The starting design was a nanobody directed at a DUF4296 domain-containing protein from Bacteroidota.

Target sequence: MKKLNVLILVFWLWSCNEKLLEKPDNLIEKEKMVQILTDVAIVNAAKITNVSILRDNNIDPMAYVFERHGIDSLQFVESDRYYASLPAEYEEIYLKVEAVLEGRQKEFEDAKAKKDSLMRLEAERKQKAAKKLKDSLR

Starting nanobody: QVQLQESGGGLVQAGGSLRLSCAASGTISRILLAGWYRQAPGKEREFVATITLNGNTYYADSVKGRFTISRDNAKNTVYLQMNSLKPEDTAVYYCAVSLFFGAGTIYWGQGTQVTVSS

Here is the predicted structure of the unmutated complex.
Amino acid sequence: MKKLNVLILVFWLWSCNEKLLEKPDNLIEKEKMVQILTDVAIVNAAKITNVSILRDNNIDPMAYVFERHGIDSLQFVESDRYYASLPAEYEEIYLKVEAVLEGRQKEFEDAKAKKDSLMRLEAERKQKAAKKLKDSLR
Amino acid sequence: QVQLQESGGGLVQAGGSLRLSCAASGTISRILLAGWYRQAPGKEREFVATITLNGNTYYADSVKGRFTISRDNAKNTVYLQMNSLKPEDTAVYYCAVSLFFGAGTIYWGQGTQVTVSS
């Protein structure tokens, strides 16, 4: 009991001696990082959902994300690693990205529901028109 | 170093059930997105199921209604509950995980064999 508690405390102190990650000179600002990580999440969702994209090494949608935001891969990797090492920054960025993705999901669902409703109405109109024509030929 | 630990595969009779697990370790990053894929001998790897950050799920038509993907964020683990198993479900099953912080990397498990006997 006492020896276990001392071992846990000593191990914790050794962890405190680890060198903290240095802030990159070209650190991506948090607000911009939220937008980039949102796009990364969307891109990775497309890649995971479609097996042919996962097999096709000639498609690099991450390069498109980097170009869109005016950043390069090294800048992104270093910024990503830095923010991931800071629990408070991690949580703030995570919650903001989650909120953006939730809003976009709702927007997509609303658009799909509208499209499906219009397709049902058109199908009903065609069905009624076909029935009316059939009845008039009798 | 991010590692995926897959488990839960094995041999089962048709009509039986298995639960696959995929746990991400070596990171404090949460799972952003995860999926299950399968590959039968001589066939291409095919999509089985995926689960998003917000818990929304998507399934291949061949497994819809029989398989359920879920996640436990506290354990950084994704599950695939496979019910009403058929011989056609025989394959190596792979999990794929995207972490919130991971520089856009998709991590793949080593695969777990599922064999459904008639």

Residues were numbered sequentially along each chain, not by an antibody scheme. All structures and binding outcomes were computed, not measured.

The binder lay against a helical surface. In CDR3, F100 and F101 packed into a largely hydrophobic patch including target L37, Y90 and I93, and the following backbone hydrogen-bonded to target D80 and N44. Binder L33, Y37 and I106 surrounded target I48, while binder R30 and E44 formed salt bridges with target E91 and R55, respectively. This design was the initial running best.

## Trial 1: S29N/T50S/L53D

Binder L53 packed against target Y94 and E98, S29 grazed target Y90, and T50 grazed target I48 and T49. The set was predicted to underperform the running best by a wide margin. No reliable pose emerged. Aspartate beside target E98 may have been repelled, but the edits were not separated.

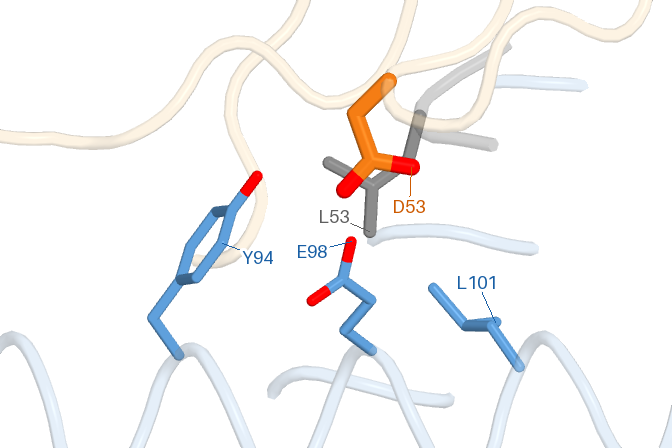
L53D overlaid on the earlier pose near target Y94, E98 and L101, with the old side chain gray, the new one orange and target residues blue. Here and below, any dashes link polar atoms that lie close in one sampled model; the text goes by what most predictions agree on, which may be fewer bonds.

## Trial 2: N56I

Binder N56, in CDR2, lightly touched target Q105. When N56I was introduced, predicted binding was greatly weakened. The complex could not be modelled confidently. A polar side chain may suit this polar neighbour, though so light a contact hardly explained the loss.

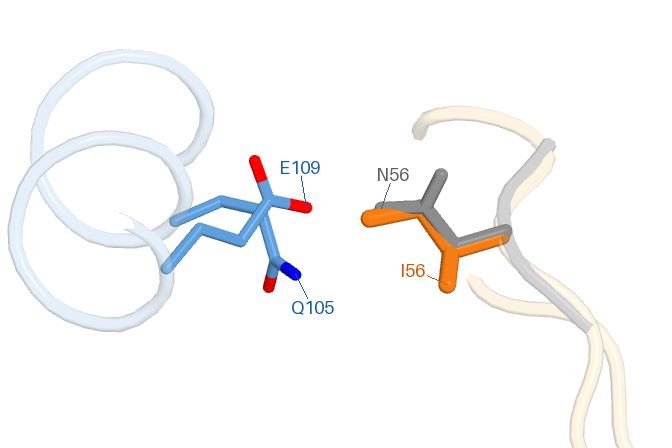
N56I overlaid on the earlier pose near target Q105 and E109.

## Trial 3: L33R

Binder L33, in CDR1, packed against target N44, A45 and I48. The mutant was expected to bind far less avidly than the running best. Its placement was uncertain, probably because a long, charged side chain suited this close, uncharged surface poorly.

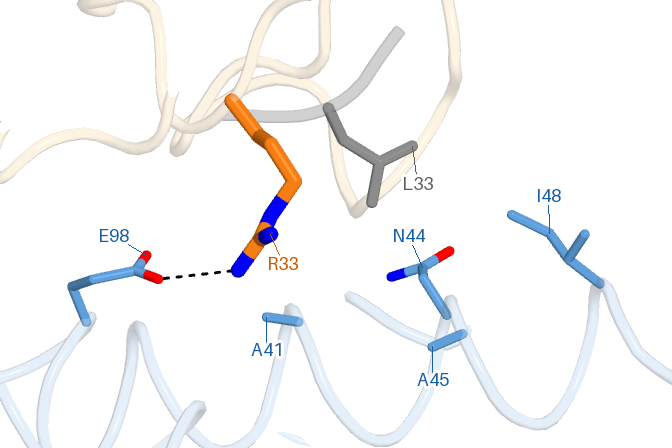
L33R with target A41, N44, A45, I48 and E98.

## Trial 4: N56I/A103M/I106Q

Binder N56 brushed target Q105, the A103 backbone bonded to target D80, and I106 lay against target N44, K47 and I48. The set fell far below the running best in the predictions. No dependable pose resulted. N56I alone had done likewise, so little could be inferred about the other edits.

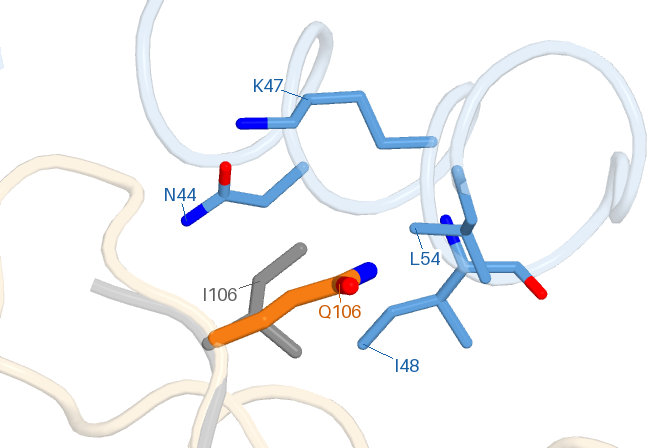
I106Q overlaid on the earlier pose near target N44, K47, I48 and L54.

## Trial 5: R30Y

Besides its salt bridge to target E91, binder R30 packed on target Y90 and Y94 and made a backbone hydrogen bond to Y90. With R30Y introduced, predicted binding was weakened. The pose was unresolved. Tyrosine could not keep the salt bridge, and its rigid ring may have fitted poorly beside the target's tyrosines.

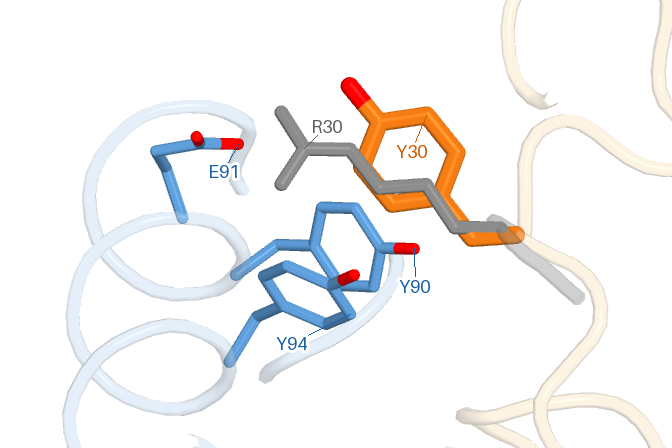
R30Y with target Y90, E91 and Y94.

## Trial 6: G35D/G102L

Binder G35 grazed target I48, and the G102 backbone bonded to target D80. The mutant was expected to bind much less avidly than the running best. No trustworthy pose was obtained. A charge beside target I48 or added bulk in CDR3 could have been responsible.

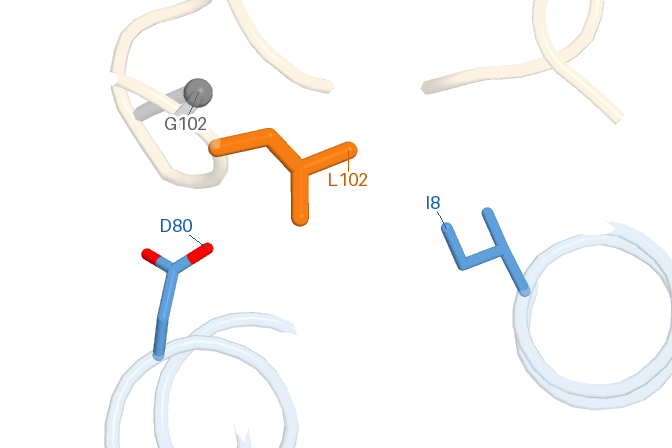
G102L with target I8 and D80.

## Trial 7: N54G

Binder N54, in CDR2, made glancing contact with target E98, L101 and E102. The edit was predicted to underperform the running best. The binder had no well-defined placement. Glycine may have loosened the loop while removing a polar group near the target's glutamates.

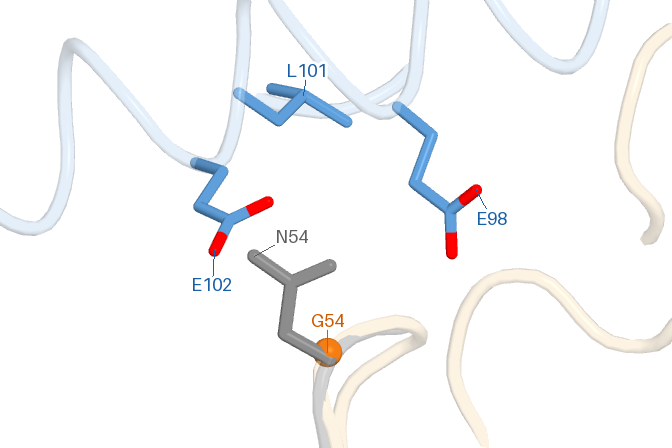
N54G overlaid on the earlier pose near target E98, L101 and E102.

## Trial 8: G102P

Binder G102 bonded to target D80 through its backbone. When proline was introduced, predicted binding was sharply weakened. No confident model resulted. Proline lacks an amide hydrogen and restricts the backbone, so it probably disrupted that bond or the loop's shape.

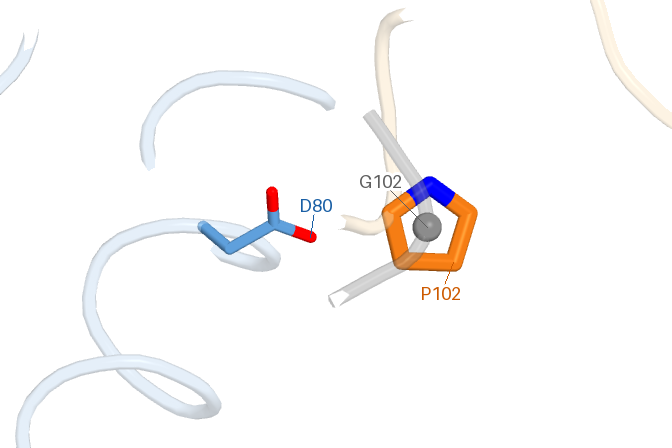
G102P overlaid on the earlier pose near target D80.

## Trial 9: L33V/T52L/Y58N

Binder L33 packed on target N44, A45 and I48. In CDR2, T52 had no consistent contact and Y58 skimmed target Q105. The mutant was expected to bind far more avidly and became the running best.

V33 kept contact with target N44 and A45 but not I48. L52 lightly touched target A41, A45 and L101, and N58 grazed target T49. Binder A96 now packed on target I48 and binder N54 on target L101, while binder Y37 lost its hold on I48. The smaller valine may have let the surfaces settle differently, but no edit could be credited alone.

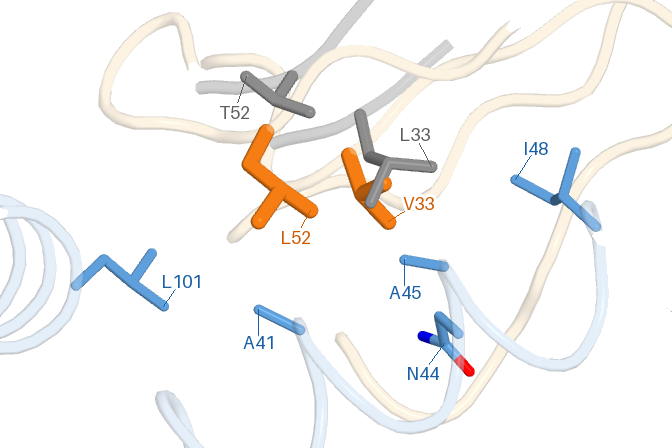
L33V and T52L with target A41, N44, A45, I48 and L101.

## Trial 10: L53H/F101I/G102Y

Binder L53 lay against target Y94, V97, E98 and L101, F101 against target A84 and Y90, and G102 bonded to target D80. The set was predicted to trail the running best badly. No reliable pose emerged. Polar histidine on a mostly hydrophobic patch was one possible cause, a reshaped CDR3 another.

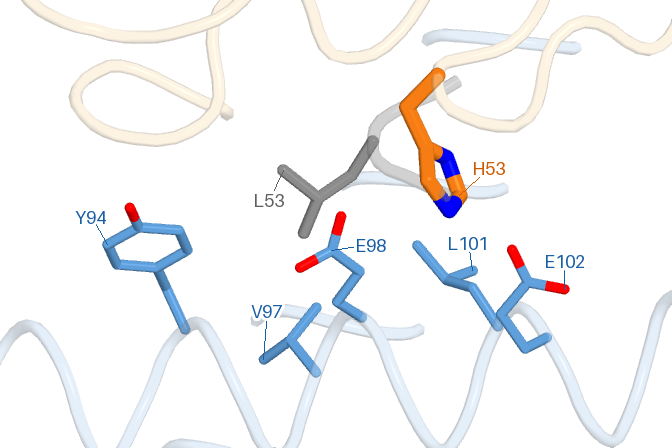
L53H with target Y94, V97, E98, L101 and E102.

## Trial 11: L99F/I106L

In CDR3, binder L99 had no stable target contact, and I106 packed on target N44 and K47. When both edits were introduced, predicted binding improved, and the variant became the running best.

L106 additionally reached target I48, while F99 still made no stable contact. Binder R45 gained a salt bridge to target D56, although binder F101 left target Y90. Leucine's branching may have fitted the helix better, but an indirect effect of F99 remained possible.

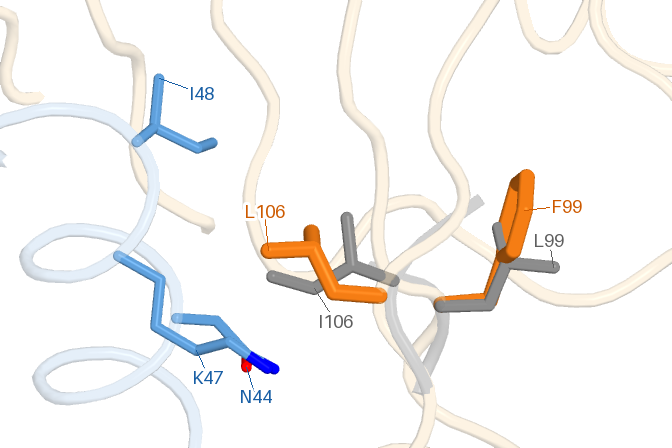
I106L and L99F with target N44, K47 and I48.

## Trial 12: F100M

Binder F100 packed against target L37, Y90, I93, Y94 and V97. The mutant was expected to bind about as well as the running best and was not kept. M100 retained target I93, Y94 and V97, suggesting that a flexible hydrophobic side chain could stand in for the ring.

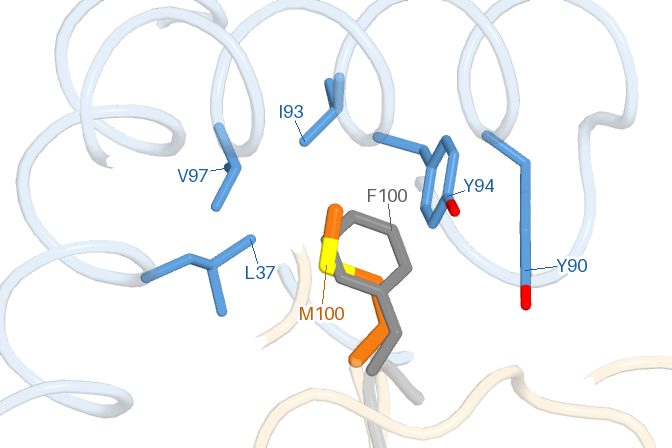
F100M with target L37, Y90, I93, Y94 and V97.

## Trial 13: A34R/G102A/L106T

Binder A34 grazed target I48, G102 bonded to target D80, and L106 covered target N44, K47 and I48. The set was predicted to fall well short of the running best. Its pose was uncertain. Both arginine and threonine brought polarity near target I48, a plausible but unisolated cause.

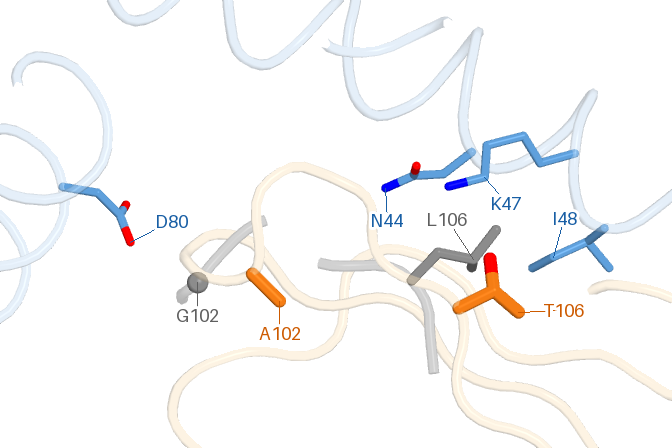
L106T and G102A with target N44, K47, I48 and D80.

## Trial 14: R30V/L53I/G102I

Binder R30 contacted target E91 and Y94, L53 packed on target Y94, V97, E98 and L101, and G102 bonded to target D80. With these edits introduced, predicted binding was essentially unchanged, and the running best stood.

V30 kept target Y94 without the salt bridge, and I53 kept target Y94 and E98. I102 only brushed target D80, which bonded to the binder's A103 backbone instead. Neither the salt bridge nor the glycine appeared indispensable in this combination.

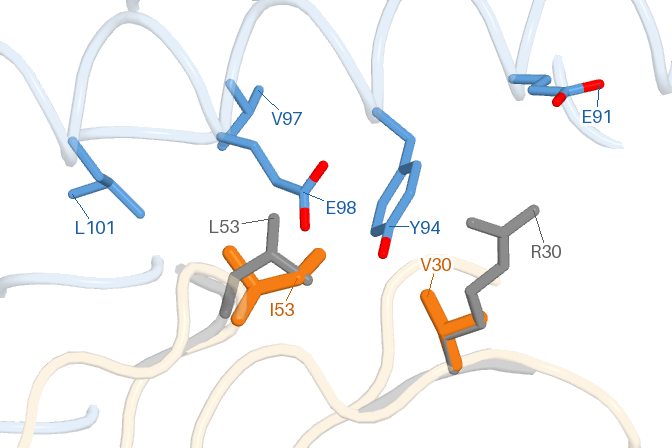
L53I and R30V with target E91, Y94, V97, E98 and L101.

## Trial 15: V33A/F101M/L106I

Binder V33 packed on target A41, N44 and A45, F101 on target D80, R81 and A84, and L106 on target N44, K47 and I48. The mutant was expected to bind far less avidly than the running best.

A33 lost target A41, M101 kept only target A84, and I106 lost target N44. Binder R45 also lost its salt bridge. Thinner packing across these sites may explain the decline.

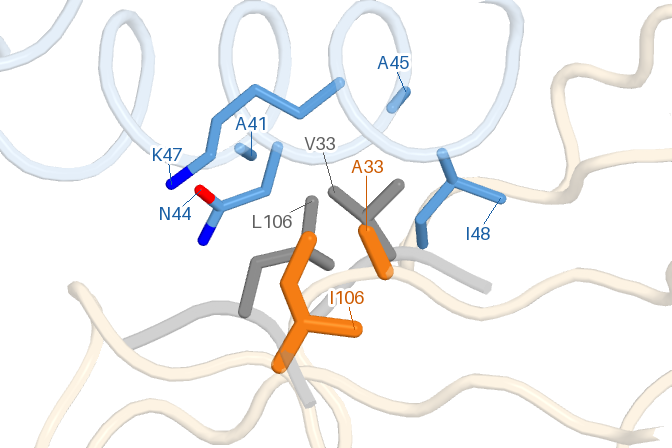
V33A and L106I with target A41, N44, A45, K47 and I48.

## Trial 16: V33F

Binder V33 sat against target A41, N44 and A45. V33F was predicted to underperform the running best substantially. F33 traded target A41 for I48, and binder Y37 returned to target I48, much as in the starting design. The ring probably prevented the fit that valine allowed.

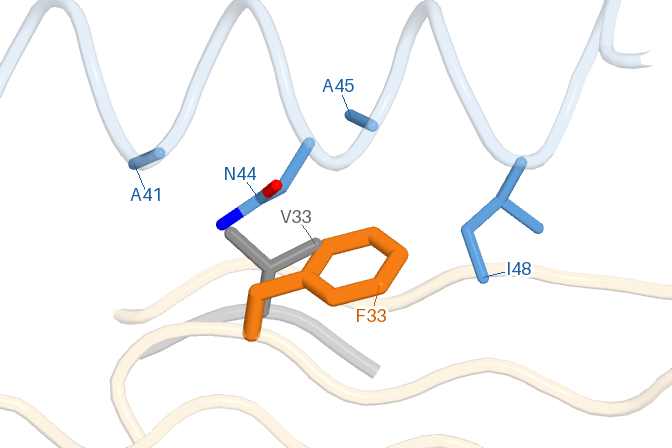
V33F with target A41, N44, A45 and I48.

## Trial 17: F101Q

Binder F101 lay against target D80, R81 and A84. When F101Q was introduced, predicted binding improved, and the variant became the running best. Q101 packed on target A84 and Y90. Glutamine may have suited this partly charged edge better than phenylalanine, although no new hydrogen bond accounted for the gain.

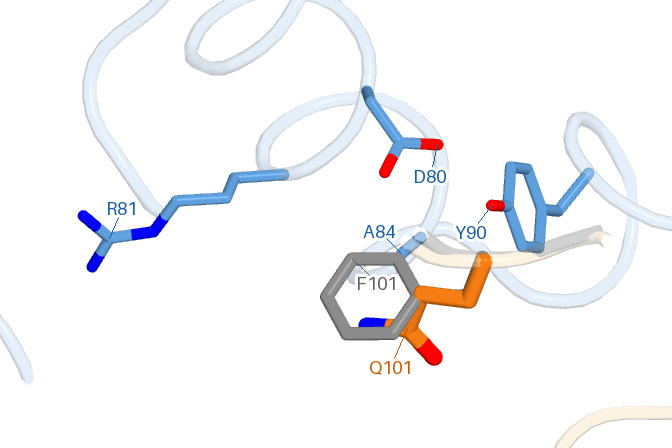
F101Q with target D80, R81, A84 and Y90.

## Final design and target preferences

The best design overall carried L33V/T52L/Y58N/L99F/F101Q/I106L. It had a confidently modelled interface and was predicted to bind far better than the start.

Final nanobody: QVQLQESGGGLVQAGGSLRLSCAASGTISRILVAGWYRQAPGKEREFVATILLNGNTNYADSVKGRFTISRDNAKNTVYLQMNSLKPEDTAVYYCAVSFFQGAGTLYWGQGTQVTVSS

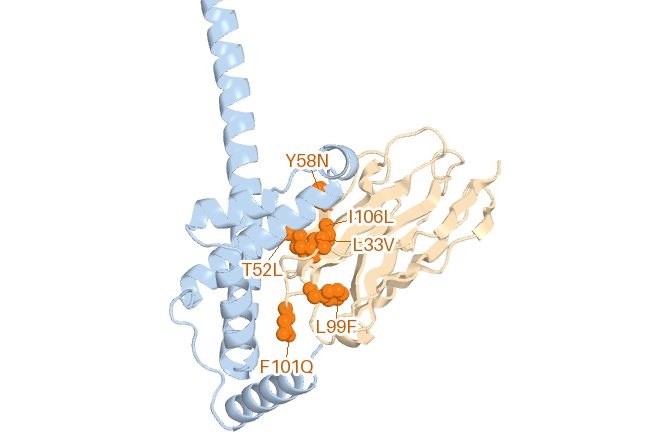
The final complex, with the target pale blue, the binder pale orange and side chains that differ from the start as orange spheres.

The predictions favored close, uncharged packing along the target helix from A41 to I48, with valine at binder position 33 and leucine at 106, though both arrived alongside other edits. On the target patch around Y94 and V97, they favored hydrophobic residues: phenylalanine or methionine at binder position 100, and leucine or isoleucine at 53.

At the edges, the predictions favored polar side chains: glutamine at binder position 101, and asparagines at 54 and 56, which in the final model hydrogen-bonded to target E102 and Q105, respectively. The better designs also kept CDR3 backbone bonds to target D80 and N44.

The substitutions to avoid, on these predictions, were arginine or phenylalanine at binder position 33, tyrosine at 30, glycine at 54, isoleucine at 56 and proline at 102. Added charge or polarity near target I48 was also disfavored, though apart from position 33 that evidence came only from combined edits.